The site on Immunity protein 50, from a Burkholderiaceae polymorphic toxin system, posed a problem of mixed chemistry. A tryptophan, a methionine and several tyrosines lay beside a pair of aspartates, so a binder had to cover largely nonpolar surfaces while accommodating charges that are costly to take out of water.

Target sequence: MRLTLEPLWRDYDGMLQLGFSMQGSGFAAEIDFYAYPESIETFGRSLYEFPLSSTDEVVFENGSNAPNAYSWLVLRAFVFDGVGHSALEVECQRNGTRLVSARSRFAVELEPATINRLGSELANWASSAGDESFVFDSGQR

Starting nanobody, numbered sequentially rather than by an antibody scheme: QLQLVESGGGLVQAGGSMRLSCAASRNVDLAVMGWHRQAPGKQRELVAKINSDYLDYADSVKGRFTISRDNTKNTVYLQMNSLKVEDTAVYYCAAQDRVTKEVYWGQGTQVTVSS

Backbone model:
Amino acid sequence: MRLTLEPLWRDYDGMLQLGFSMQGSGFAAEIDFYAYPESIETFGRSLYEFPLSSTDEVVFENGSNAPNAYSWLVLRAFVFDGVGHSALEVECQRNGTRLVSARSRFAVELEPATINRLGSELANWASSAGDESFVFDSGQR
Amino acid sequence: QLQLVESGGGLVQAGGSMRLSCAASRNVDLAVMGWHRQAPGKQRELVAKINSDYLDYADSVKGRFTISRDNTKNTVYLQMNSLKVEDTAVYYCAAQDRVTKEVYWGQGTQVTVSS
């Protein structure tokens, strides 16, 4: 699985416009979204502590699936079998005309240690203001 | 050499409406335009901003205020409805140039909401 955040723009108040990409299991999701770095850092720290239980779930949700929303991006880490096997799921939606609107949703099974590494790397990247591209490769198919 | 000119401020009764305008004095490639406000004794806070098709609003004004942009005039507007006494502040326009990334601020316009 590969996940990237590409800084496209930074507003004068520190909000980032980010190009998101995730690839895995023969599928891909790509969308841009706006977020303050602090929300990404918070998500990263939660992933670092994942899982806190055999039913744990950590969610990053940006935007909404409302028709007038700029974008919708959901990343969800979860335990799927009650014994600690885990996955990262992405769901995203871009609104627009029939030619430009799109949706993608898929999950990739990842070991908890891989999810924890994603979390620490996201938190570190976000705490340093997110000025460079973020690239994470799980080393898993 | 670039100036932001705010207009439309003044005194208004609670529950009333007011529209602010902010125009760039020259035609520039502006990436972000928006409104901020500063109440007495408080820090300046975001009210609304627009970057291309992306709109951002403070929670305290969602559903009451609307930002809009006239790209042919490099002008941003703030329509303020259902005004409250706590909306009383100096309102500042901000703009960020897409090429230079420089940020420009207006001198502000007073909005006073009376009960």

All structures and effects on binding were computed with a model, and none was measured.

The starting design served as the first reference. It surrounded target Y12, a loop residue, with V32, H36, A94, Q96, V103 and W105, and its CDR2 reached from the target's aspartates across to Y70. Each candidate was built on the reference of the moment, and its mutations were kept only if it did better.

The first candidate combined N51→L and D56→W in CDR2 with Q96→Y in CDR3. N51 had hydrogen-bonded to target D11 and Y34, D56 had grazed target M15 and Y36, and Q96 had lain against target W9 and Y12, hydrogen-bonding to the latter's backbone. The variant showed a large loss in predicted affinity. It could not be placed reliably, and the effects of lost hydrogen bonds and added bulk could not be separated.

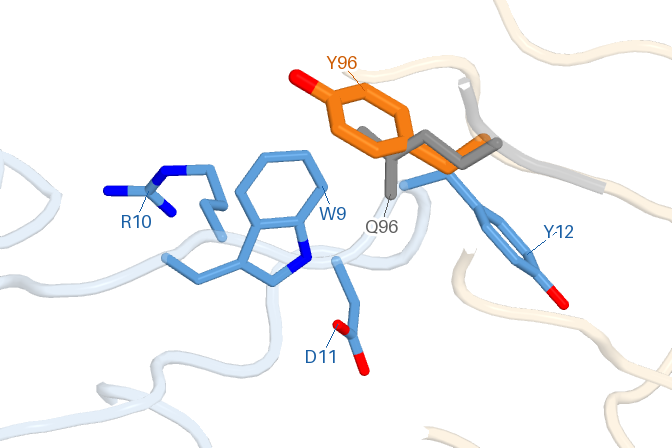
Q96→Y is overlaid on the reference pose, with the old side chain gray, the new one orange, and target W9, R10, D11 and Y12 blue. Only one of the repeated predictions is pictured each time, with dashes for its possible hydrogen bonds; the description keeps to bonds found in a majority of the models.

V32→I and G34→P in CDR1 came with A94→S in CDR3. V32 and A94 had rested against target Y12, which G34 only brushed. Modelled binding strength was far lower than for the reference. No dependable pose emerged. Proline may have distorted the backbone near that tyrosine, though the other mutations could also have contributed.

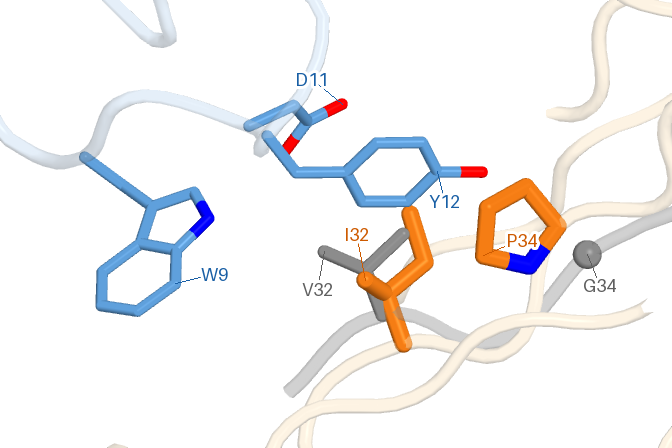
V32→I and G34→P are superimposed on the reference pose near target W9, D11 and Y12.

D53→R reversed the charge of a CDR2 residue touching target Y70, in a loop. The prediction was a much worse binder. Its position was uncertain, and the original contact did not explain the loss.

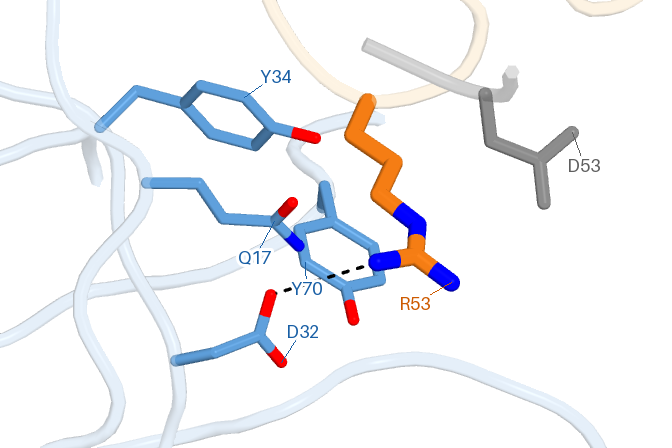
D53→R is shown with target Q17, D32, Y34 and Y70.

G34→D put a carboxylate where the binder's glycine had skimmed target Y12. Swapped into the reference, it severely impaired predicted binding. The complex was poorly defined, plausibly because there was little room for a side chain beside the ring.

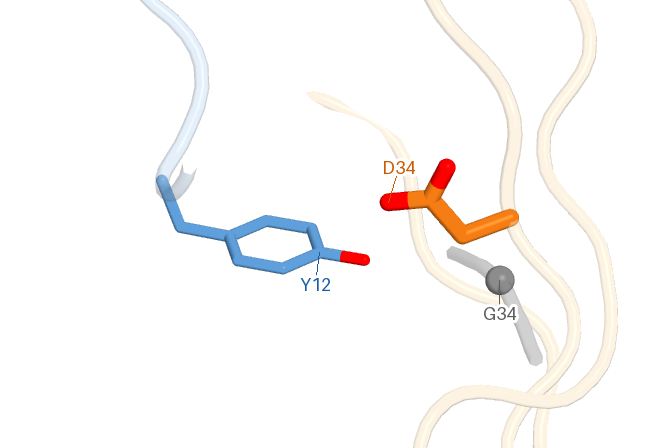
G34→D appears beside target Y12.

D53→I replaced the aspartate against target Y70 with a branched hydrocarbon. There was reason to expect much weaker binding. No trustworthy contacts resulted, suggesting that hydrophobicity alone was not what this position needed.

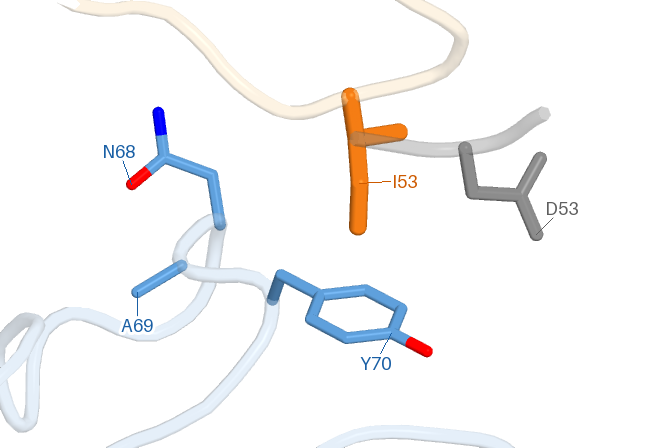
D53→I is drawn with target N68, A69 and Y70.

V103→T exchanged a methyl for a hydroxyl in a CDR3 residue lying against target Y12. With it, computed affinity fell sharply. The binder found no clear placement. Since threonine nearly matches valine in shape, polarity beside the ring was the likely cost.

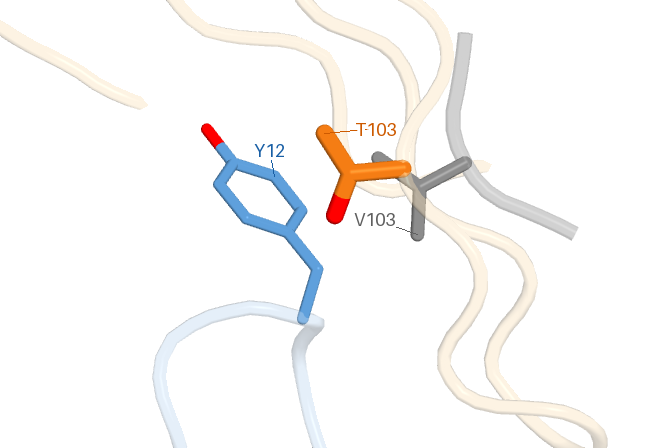
V103→T is set on the reference pose beside target Y12.

K49→L removed the CDR2 lysine that formed salt bridges with target D11 and D13 and leaned on target M15. The calculation returned a large loss in affinity. The pose was unresolved, probably because leucine offered nothing to balance the two carboxylates.

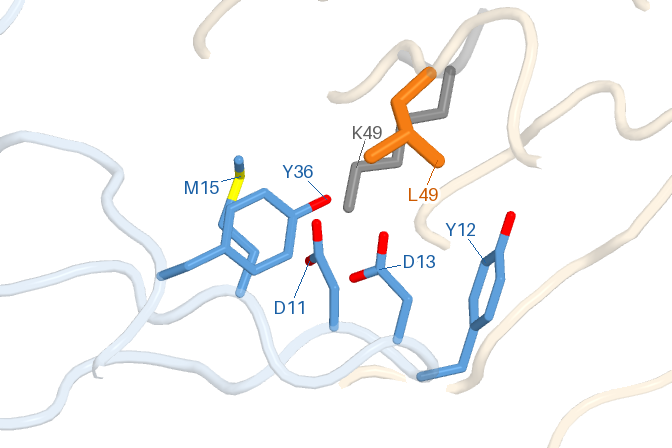
K49→L is overlaid on the reference pose among target D11, D13, M15 and Y36.

K49→R kept a positive charge at the site of those salt bridges. Predicted binding was weaker than for the reference, though less severely so than with leucine. Again the pose was unreliable. Charge seemed to help, but lysine's compact ammonium group may have fitted better than the broad guanidinium.

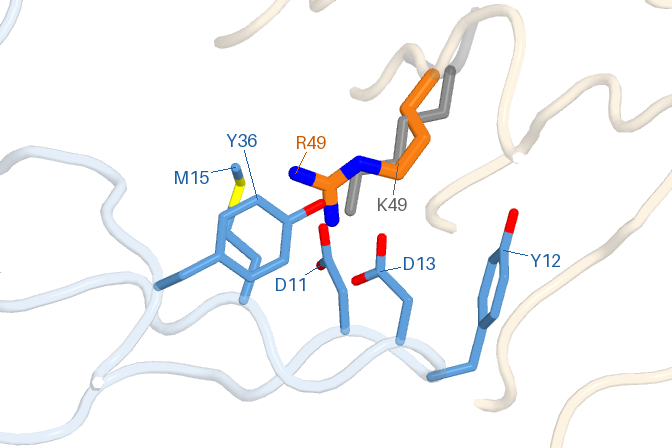
K49→R is overlaid on the reference pose near target D11, Y12, D13 and M15.

Q96→I removed the amide that had contacted target W9 and Y12 and bonded to the Y12 backbone. The result was little change in predicted binding, and the reference stood. However, the binder adopted a different pose, with I96 against target M15 and Y34, so the tie did not show that glutamine was dispensable in the original arrangement.

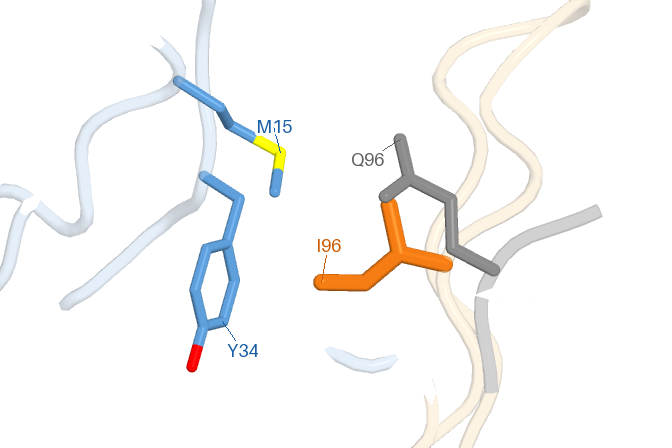
Q96→I is shown with target M15 and Y34, the old binder superimposed on the new pose.

K101→G deleted a CDR3 side chain that had lain along target W9. Introduced into the reference, it greatly impaired modelled binding. No convincing complex formed. Lost cover for the indole or a more flexible loop could have been responsible.

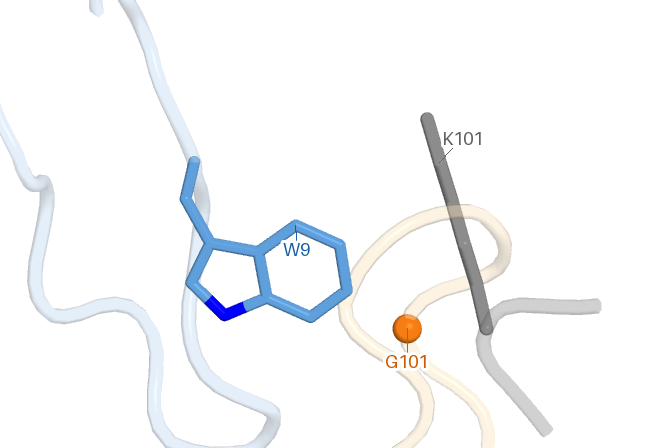
K101→G is placed on the reference pose beside target W9.

K49→N, D53→M and Y54→N together altered CDR2. K49 had paired with the target's aspartates, D53 had touched target Y70, and Y54 had nestled against target M15, Y34 and Y70. Binding was expected to be far weaker. New contacts could not be assigned, but given the earlier K49 variants, losing the lysine was a plausible contributor.

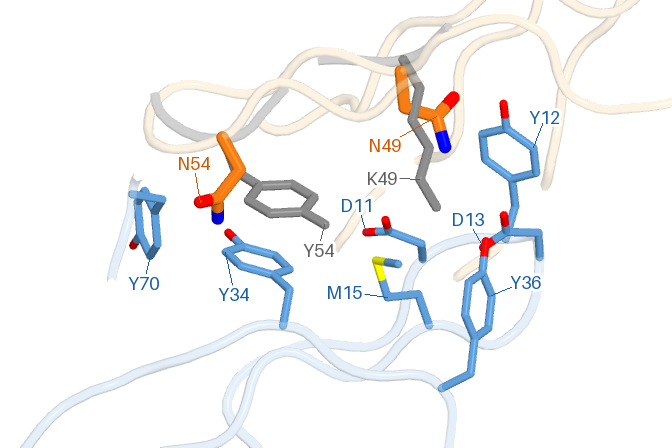
K49→N and Y54→N are overlaid on the reference pose with target D11, D13, M15, Y34 and Y70.

D53→G removed the side chain next to target Y70 altogether. Predicted affinity fell, though less than with arginine or isoleucine. The placement remained doubtful. In this background, a small replacement seemed less disruptive than a bulky one.

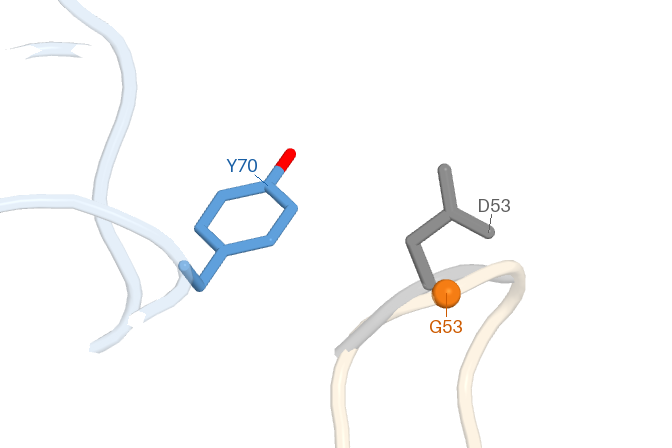
D53→G is set on the reference pose near target Y70.

V103→Y put an aromatic ring where valine had met target Y12. The variant registered a large loss in computed affinity. It had no reliable pose, and taken with the threonine result, this suggested a position sensitive to size as well as polarity.

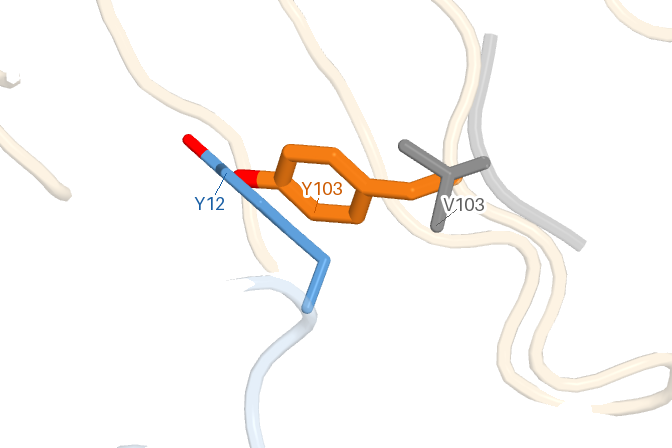
V103→Y is superimposed on the reference pose beside target Y12.

Y54→F took the hydroxyl off the CDR2 ring that contacted target M15, Y34 and Y70. Predicted binding strength was higher, and this candidate became the reference. F54 kept the same partners, so the patch may have preferred a ring with no hydroxyl to desolvate. Elsewhere, binder V32 and R98 replaced A31 and K101 against target W9, and binder K49 packed against target D11.

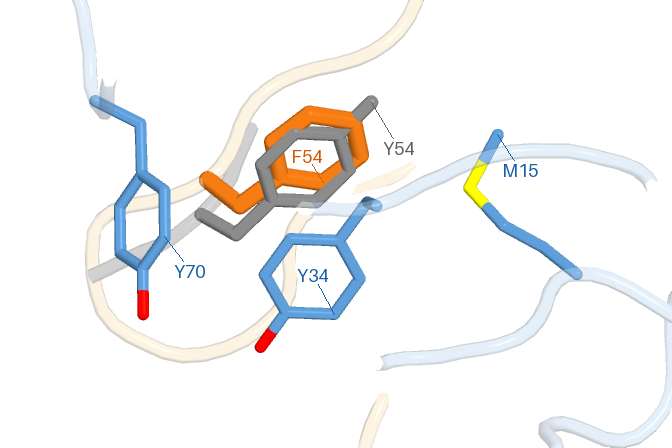
Y54→F is shown among target M15, Y34 and Y70.

With F54 in place, the next candidate carried G34→D, R98→Q and V103→I. G34 had lightly touched target Y12, V103 had sat against it, and R98 in CDR3 had contacted target W9. The prediction was a far worse binder. Its pose could not be trusted. G34→D had already been damaging alone, which made it a suspect without clearing the other two.

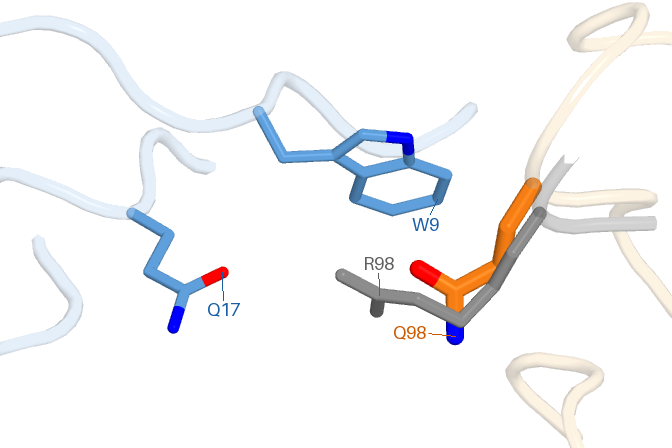
R98→Q is overlaid on the reference pose with target W9 and Q17.

N51→I, D53→R and D56→Y were made together in CDR2. In the current reference, N51 only grazed target W9 and Y34, D53 met target Y70, and D56 scarcely reached target M15 and Y36. The combination boosted predicted binding, and all three were carried forward. I51 settled against target Y34, R53 against Y70, and Y56 against M15 and Y36. Binder V32 gained contact with target D11 and binder L46 with target Y36, while the packing of K49 shifted from target D11 to Y12.

Fuller coverage of the methionine and tyrosines probably helped, but no single mutation could be credited. D53→R alone had been strongly unfavorable in the starting design, so its effect apparently depended on its neighbors.

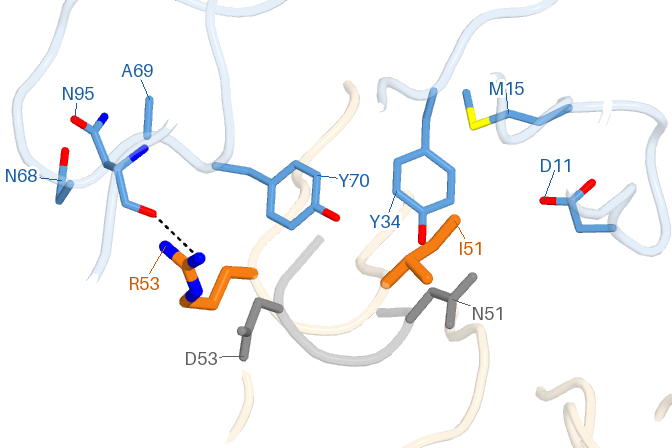
D53→R and N51→I are drawn with target D11, M15, Y34 and Y70.

K101→N shortened a CDR3 residue that by then only brushed target W9. Binding was expected to be neither stronger nor weaker, and the lysine stayed. N101 made a hydrogen bond to target W9, which perhaps merely replaced one to water.

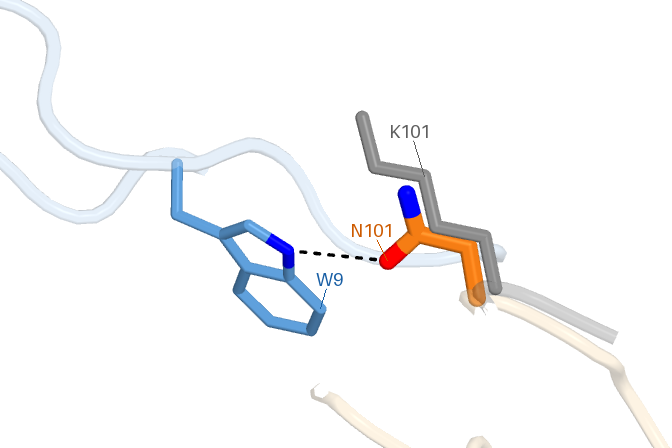
K101→N appears beside target W9.

V32→L lengthened the CDR1 side chain touching target W9, D11 and Y12. With it, predicted affinity rose, and the candidate became the reference. L32 kept those partners and may have filled the space between them better. Binder A31 and I51 gained contact with target W9, while binder L46 lost its packing against target Y36, and binder K49 and A94 lost theirs against target Y12.

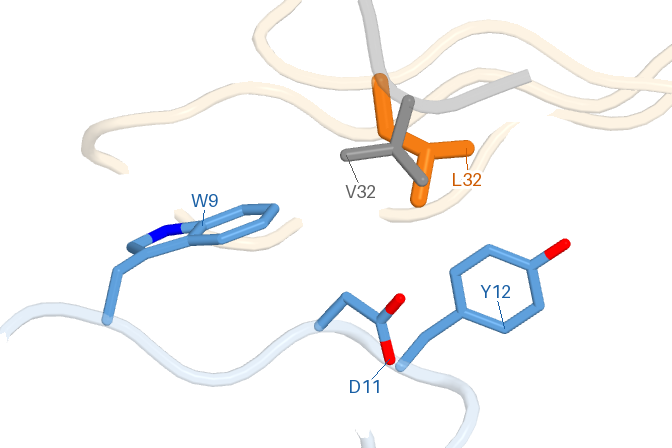
V32→L is shown with target W9, D11 and Y12.

This was the best design overall, carrying V32→L, N51→I, D53→R, Y54→F and D56→Y. It was predicted to bind far better than the start, with moderate confidence in the modelled interface.

Final sequence: QLQLVESGGGLVQAGGSMRLSCAASRNVDLALMGWHRQAPGKQRELVAKIISRFLYYADSVKGRFTISRDNTKNTVYLQMNSLKVEDTAVYYCAAQDRVTKEVYWGQGTQVTVSS

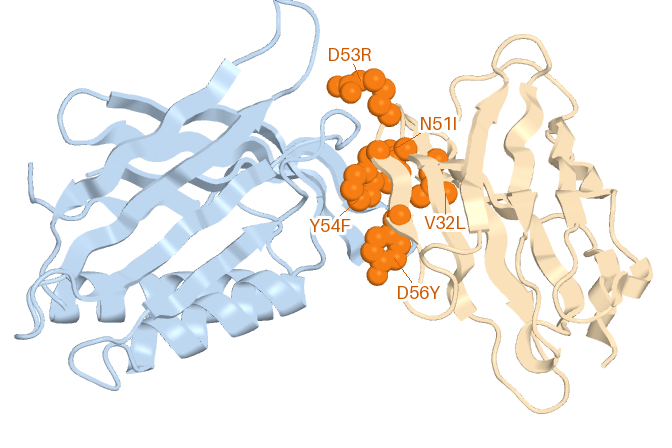
The final complex is shown with the target pale blue, the binder pale orange, and the side chains that differ from the start as orange spheres.

The predictions favored a binder that enclosed target Y12 closely. That meant leucine at binder position 32, valine at 103 and framework W105 for packing, with hydrogen bonds from H36 and Q96, although H36 and W105 were never varied. They favored lysine at 49 to pair with target D11 and D13, where even arginine fell short. Over target M15, Y34, Y36 and Y70, they favored phenylalanine at binder position 54, joined by I51, R53 and Y56 as a set. They argued against replacing K49, putting aspartate at binder position 34, making 103 polar or bulky, and, in the starting background, changing D53 alone or reducing K101 to glycine.